# Shaping a nanobody against a bacterial Ig-like domain

Our starting design is a nanobody, a single antibody domain of 124 residues, and it has no well-defined place on its target. That target is an Ig-like domain-containing protein from unclassified Candidatus Rokubacteria, possibly just one domain of it. Every structure and binding outcome here comes from computer prediction, and none has been measured in an assay.

The target sequence: MGRSGRALGLVALGLLALGAPAGAGAAEPVRCASIKTVRVSDLGMTPSPLPQGEAVQRWVAKLEVAGSGECAVRLRVREGARPASVELVWTLRPGLNVIPIPGAPGFRVAAGTPCFHVAADLRGGARPLDGPRFCAKRQSGSPPAFTLE

The starting nanobody: QVQLQESGGGLVQAGGSLRLSCTVSGRISDIYAMGWFRQAAGKGREFVAAMIGVFNSTYHTDSVKGRFTISKDSAKNTMYLQMNSLKPEDTAVYYCAHGVITQYVNPPTDYDNWGQGTQVTVSS

Computed backbone of the complex, before any changes:
């Protein structure tokens, strides 16, 4: 995989990365003056429940967007400062957005009750979005498994 | 190859209730949406309600919000649509549908597998 000029995950990041947002181009998000609010209202992970020791395959983020137009954003899931997903470019639309986000390669949920959040970079004068925390809930079993709350 | 089978439709008076069931068989993706759609005579399929397997949250179109409730019984591999306070405008063939998670839950084109439908008729 060459690095020069490639969108970040153009590569194996699935067809959404290849469906670049309308506007300024695949590598740079469109300005988001048309978006008033973005609220992260839910976060899930797959598989769910996630058996302890297994990697997270995908996150699924639910975003509620108020505004009058579309906006390309950079999204990721984080555990504090630690990346839990790849970075995904997504075109937000007003209303409900349900966004599957590939997990970081080999990312595993730590023991205890780690918490995760969706972070977004809204270019063009918008402040970065830092969403609420969703924390792992351990289910008993053999092996134990996790779900998010 | 997901297979879906609806049941529970019928004739009911306005103000009444019905509970639709959708039994799911076959291999289900670990990221999926399950939805209810309805189609009145001569119209396209309209979104009613959906759930996504990794969330506990559900989604309803505005015209049914507060009257219809989508739910699931995982032990029976069955999704339900509880329909209360039925109106003649709710008359339609109701379909359950399954798809892999997409950007939205309401376009019917985002669902890959469909049941055969069950008729709901609400008389005045």

We number each chain sequentially, without an antibody numbering scheme, and compare each variant with the parent, the best design up to that point.

## 1. I101->M

What we model first is I101->M, and it appears to impair binding. This change in the binder's CDR3 loop trades a branched hydrophobic side chain for a more flexible one. Neither design settles on the target, so contacts offer no explanation.

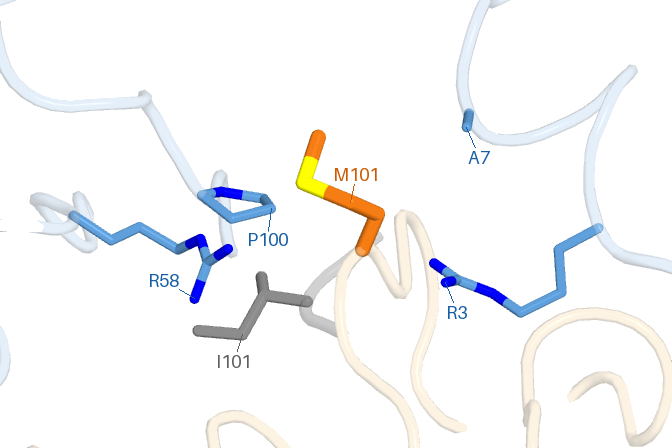
I101->M near target R3, A7, R58 and P100, with the old binder laid onto the new pose, the old side chain gray, the new one orange and target residues blue. Here and below, any dashes link polar atoms that lie close in one sampled model; the discussion ignores those that don't recur across predictions.

## 2. F55->Y + I101->M

Consider F55->Y + I101->M, which is predicted to worsen binding. The added change puts a hydroxyl on a CDR2 ring, and the placement remains uncertain. Since the methionine is unfavorable by itself, we cannot blame the tyrosine.

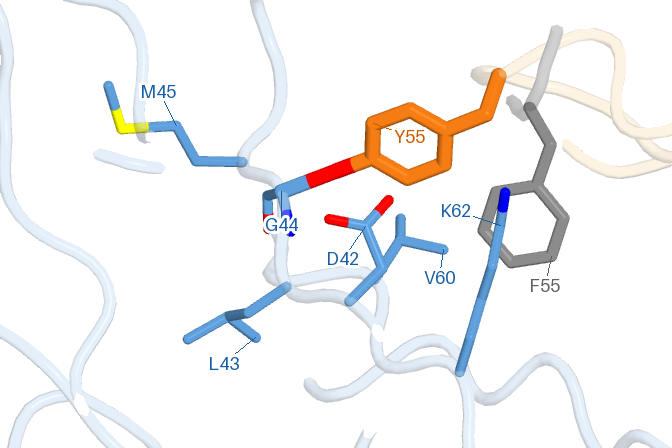
F55->Y near target D42, L43, V60 and K62, with the old binder laid onto the new pose.

## 3. V54->S

The binder bearing V54->S is expected to stick less well than the parent. Serine makes this CDR2 position smaller and polar. Losing hydrophobic surface may be the cost, but there is no reliable pose to check that against.

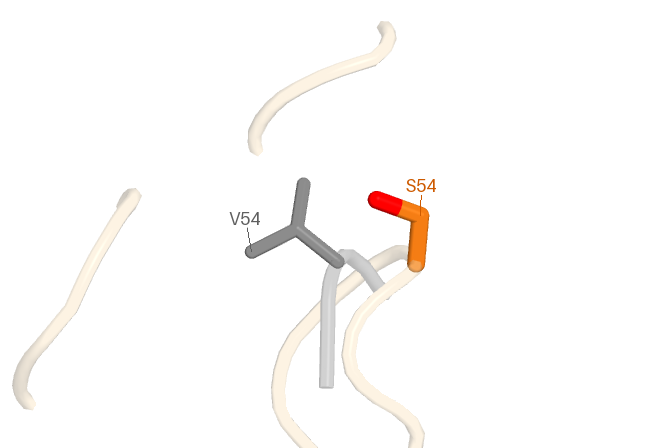
V54->S, with the old binder laid onto the new pose and no target residue close enough to draw.

## 4. Y59->Q + Y104->I

According to the structural model, Y59->Q + Y104->I leaves binding about the same. Aromatic rings disappear from CDR2 and CDR3, but with neither design docking convincingly, we learn little about either. The starting design remains the parent.

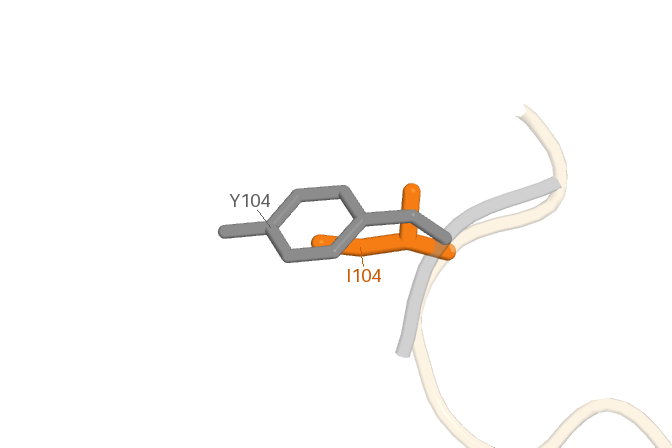
Y104->I, with the old binder laid onto the new pose and no target residue within drawing range.

## 5. Q103->G

Here we model Q103->G, and it appears to enhance binding. A defined pose emerges, in which G103 of CDR3 makes a backbone-to-backbone hydrogen bond with V98, on a strand of the target. Glycine's small size and flexibility plausibly help the loop lie against that strand. We carry this change forward.

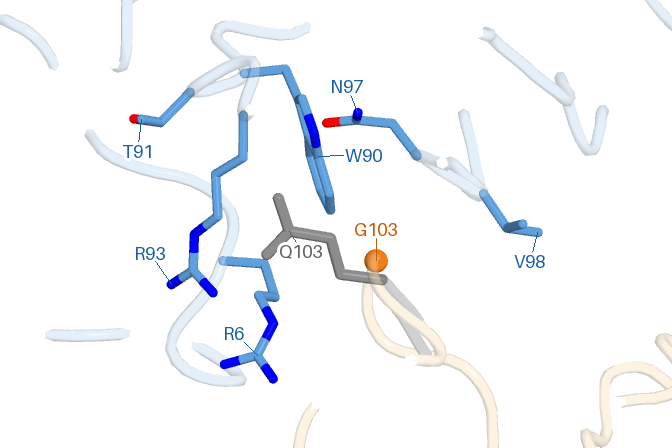
Q103->G beside target W90, T91, R93, N97 and V98.

## 6. V54->L + S57->Y

Take V54->L + S57->Y, which greatly worsens predicted binding. In the parent's CDR2, V54 rests against target T46 and V60, and S57 hydrogen-bonds to target K62. With both enlarged, the defined pose is lost. Crowding is a reasonable guess, though either change could be responsible.

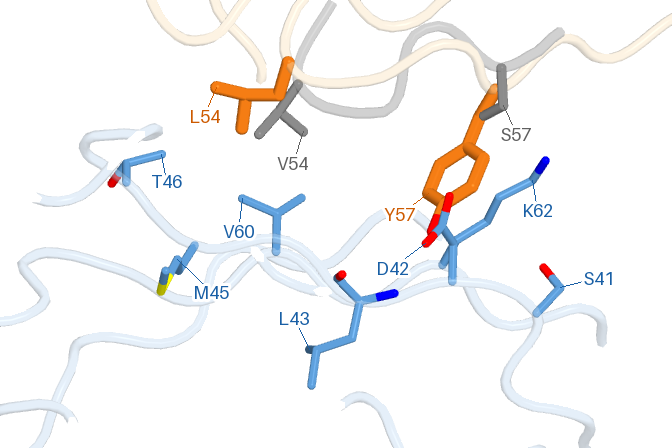
V54->L + S57->Y near target D42, T46, V60 and K62, with the variant laid onto the parent's pose.

## 7. A33->I + N56->R

The binder bearing A33->I + N56->R is predicted to hold the target better than the parent does. Position 33, in CDR1, has no lasting target contact before or after. In CDR2, N56 has none either, whereas R56 grazes the target's acidic D42 and E149. Charge attraction may help, but we cannot divide the credit. Both changes join the parent.

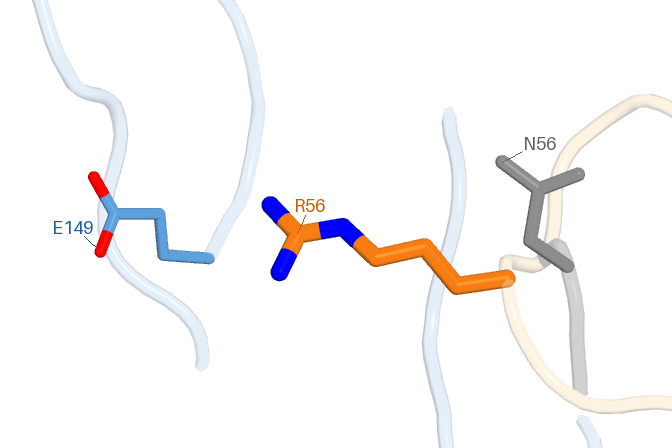
N56->R near target E149.

## 8. Y104->S

According to the model, Y104->S decreases binding. The parent's CDR3 tyrosine lies against target R93 and N97, while serine only brushes R93 and V98. Binder I101 picks up contact with target V60, but that seemingly cannot replace a broad ring. The ring appears to matter now that there is a defined pose.

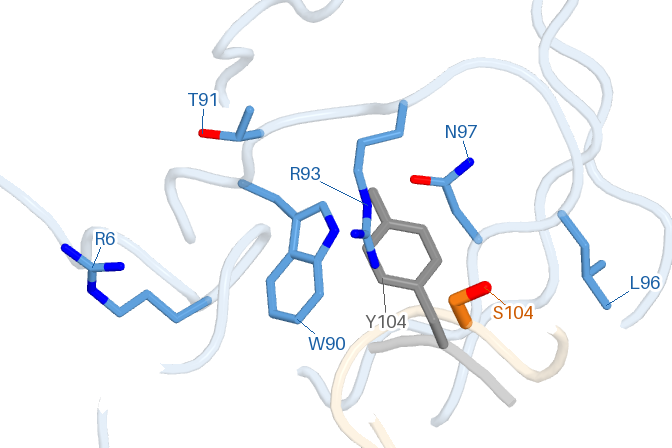
Y104->S among target W90, T91, R93, L96 and N97.

## 9. I101->M

Now we model I101->M in the current parent, and it appears to impair binding. Both side chains lean on target V98, though the pose shifts. The contacts do not explain the loss; perhaps the stiffer isoleucine holds CDR3 in place better.

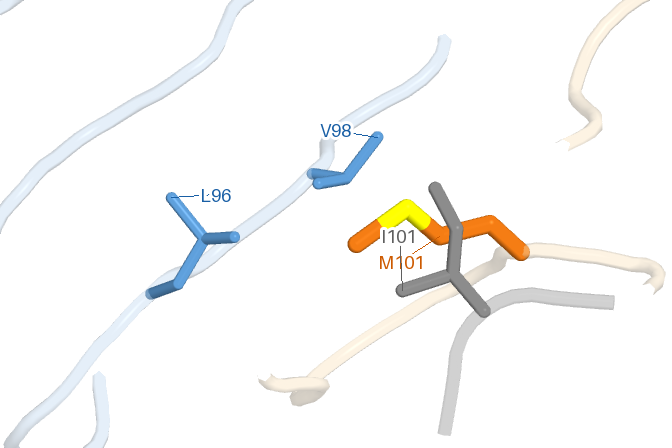
I101->M near target L96 and V98, with the old binder laid onto the new pose.

## 10. D110->G

Consider D110->G, which is expected to weaken binding. This CDR3 aspartate lightly touches R3 and R6, near the target's N-terminus. Glycine keeps no steady contact, and the pose moves. We may be losing a weak charge attraction, loosening the loop, or both.

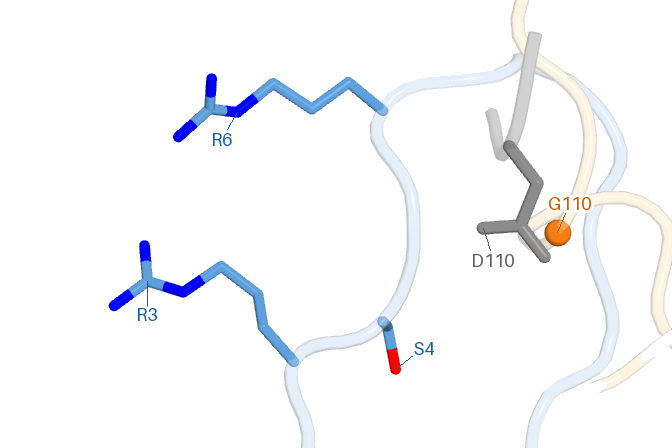
D110->G near target R3, S4 and R6.

## 11. Y59->F

The binder bearing Y59->F is predicted to stick far better than the parent. In CDR2, Y59 hydrogen-bonds to target K62 and rests on L96. Phenylalanine gives up that bond and lies against both residues. The pose shifts, and the binder gains a salt bridge from its D30 to target R58, along with contact between its P107 and target L96.

Why might losing a hydrogen bond help? The stem of a lysine is hydrocarbon, so K62 and L96 can together offer a greasy surface to a plain ring. Removing the hydroxyl may free the binder to seat better overall. This variant becomes the parent.

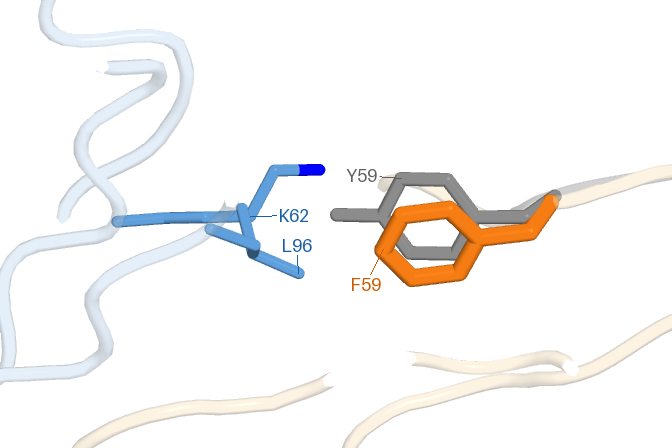
Y59->F against target K62 and L96, with the old binder laid onto the new pose.

## 12. R56->D

In the structural model, R56->D sharply decreases binding. The arginine skims target D42, L148 and E149, while aspartate holds no steady contact. The effect spreads: binder S57 loses its backbone hydrogen bond to target D42, F59 leaves K62, and P107 leaves L96. A negative charge facing an acidic patch probably pushes CDR2 away.

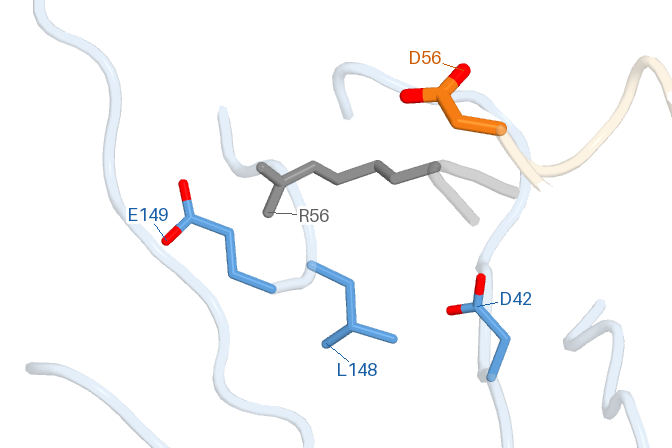
R56->D near target D42, L148 and E149.

## 13. F59->M + G103->Y

What we model in this case is F59->M + G103->Y, and it appears to impair binding severely. Methionine only grazes target K62 and L96, where the ring sat firmly. Y103 keeps the backbone bond to target V98 and adds contact with W90 and P100. Elsewhere, binder F55 gains target G44 and A61, while I31 loses P100.

So new contacts need not mean a better design. The lost ring at 59 or the added bulk at 103 could be the cause.

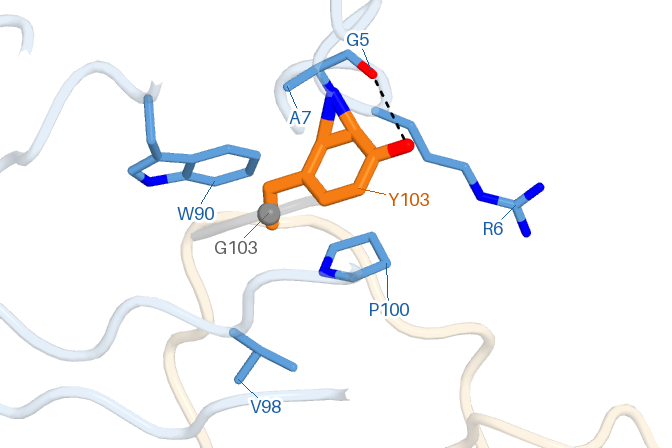
G103->Y among target R6, W90, V98 and P100.

## 14. G53->S

Take G53->S, which is predicted to improve binding. Neither residue at this CDR2 position makes lasting contact with the target, but nearby F55 now reaches target A61. The effect looks indirect, with serine perhaps restricting the loop to a useful shape. We keep this change.

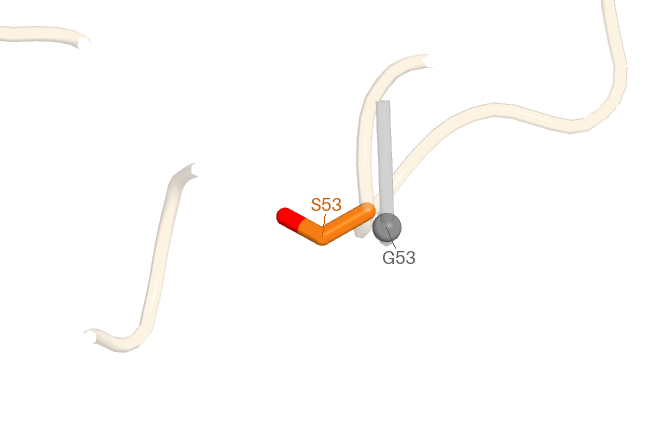
G53->S, with no target residue near enough to draw.

## 15. V105->I

The binder bearing V105->I is expected to stick about as well as the parent. Either CDR3 residue pairs its backbone with that of target L96 and rests against the same leucine. The extra carbon seems to add nothing, and the parent keeps valine.

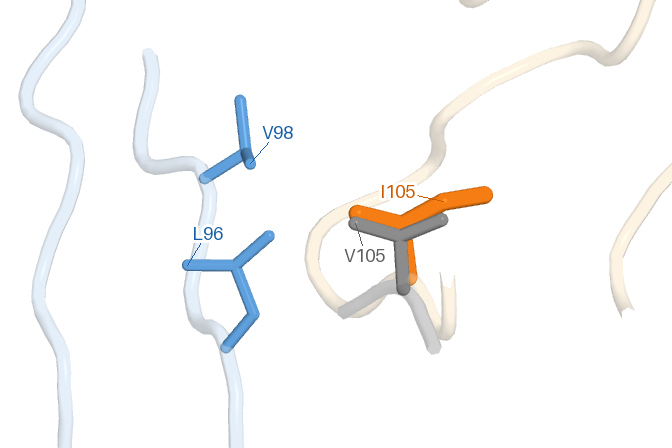
V105->I beside target L96 and V98.

## 16. V54->F

According to the model, V54->F greatly decreases binding. Valine sits against target V60. Phenylalanine touches T46 as well, but the binder's I31 loses its own contact with V60. The larger ring may be displacing that CDR1 neighbor.

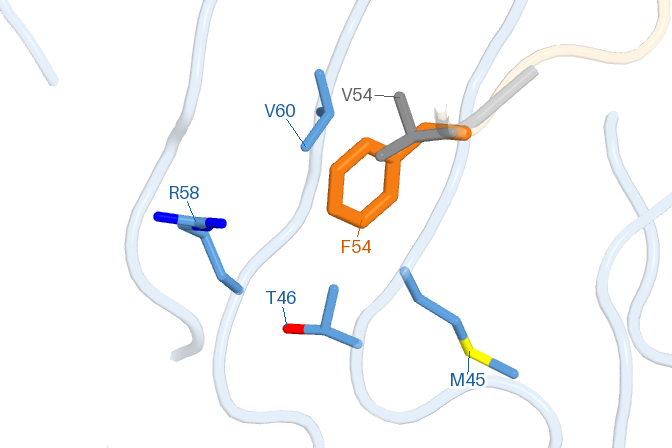
V54->F near target M45, T46, R58 and V60.

## 17. I31->L

Here we model I31->L, and it appears to leave binding essentially unaffected. In CDR1, isoleucine contacts target V60 and P100, whereas leucine contacts V60 and V98. This hydrophobic patch seems to accept either shape. The parent keeps isoleucine.

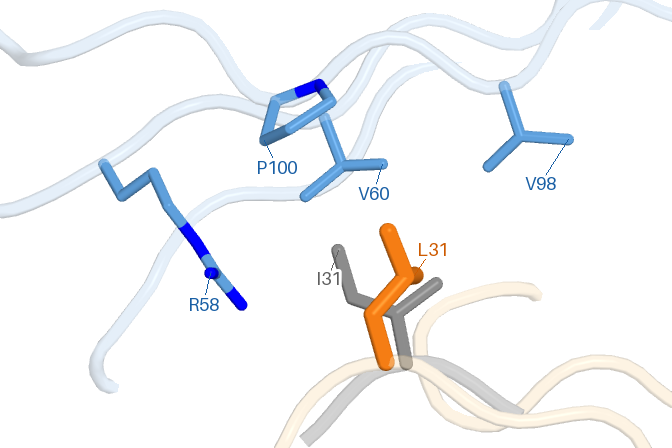
I31->L among target R58, V60, V98 and P100.

## 18. V54->W

Consider V54->W, which makes predicted binding far worse. Valine's contact with target V60 gives way to a complex with no reliable placement. Taken with the serine, leucine and phenylalanine variants, this suggests a snug site for a small hydrophobic side chain.

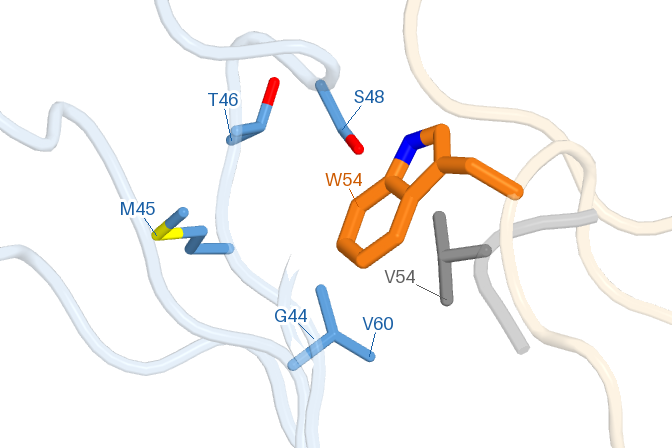
V54->W near target G44, M45, T46 and V60.

## The resulting design and what the target wants

The best design overall is variant 14, carrying A33->I + G53->S + N56->R + Y59->F + Q103->G. It is predicted to bind far better than the starting design, through a well-defined interface.

Its sequence: QVQLQESGGGLVQAGGSLRLSCTVSGRISDIYIMGWFRQAAGKGREFVAAMISVFRSTFHTDSVKGRFTISKDSAKNTMYLQMNSLKPEDTAVYYCAHGVITGYVNPPTDYDNWGQGTQVTVSS

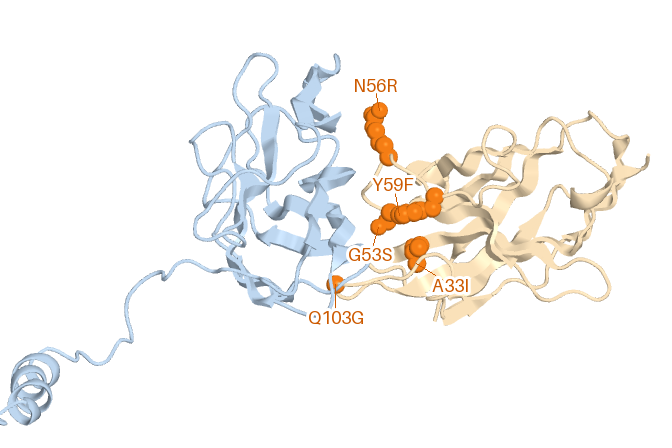
The whole final complex, with the target pale blue, the binder pale orange and side chains that differ from the start as orange spheres.

The predictions favor a CDR3 that runs along a target strand, with the backbones of binder G103 and V105 bonded to target V98 and L96. Glycine is preferred over glutamine at 103, while valine or isoleucine serves at 105. Binder I101 covers target V98, and P107 meets L96. Position 104 favors a broad side chain: its tyrosine lies against target W90, R93 and N97 and hydrogen-bonds to the backbone of T91.

In CDR2, they favor a compact valine at 54 against target V60, and a ring without a hydroxyl at 59 against K62 and L96. Binder F55 spreads across target D42, L43, V60, A61, K62 and V98, perhaps supported by serine at 53. Binder S57 hydrogen-bonds to target D42 and K62, and R56 makes a backbone hydrogen bond to D42 while placing a positive charge by that acidic patch. In CDR1, D30 pairs with target R58, and isoleucine or leucine at 31 covers V60.

What the predictions advise against is bulk or serine at binder position 54, a negative charge at 56, methionine at 101, and stripping back the side chains at 104 or 110.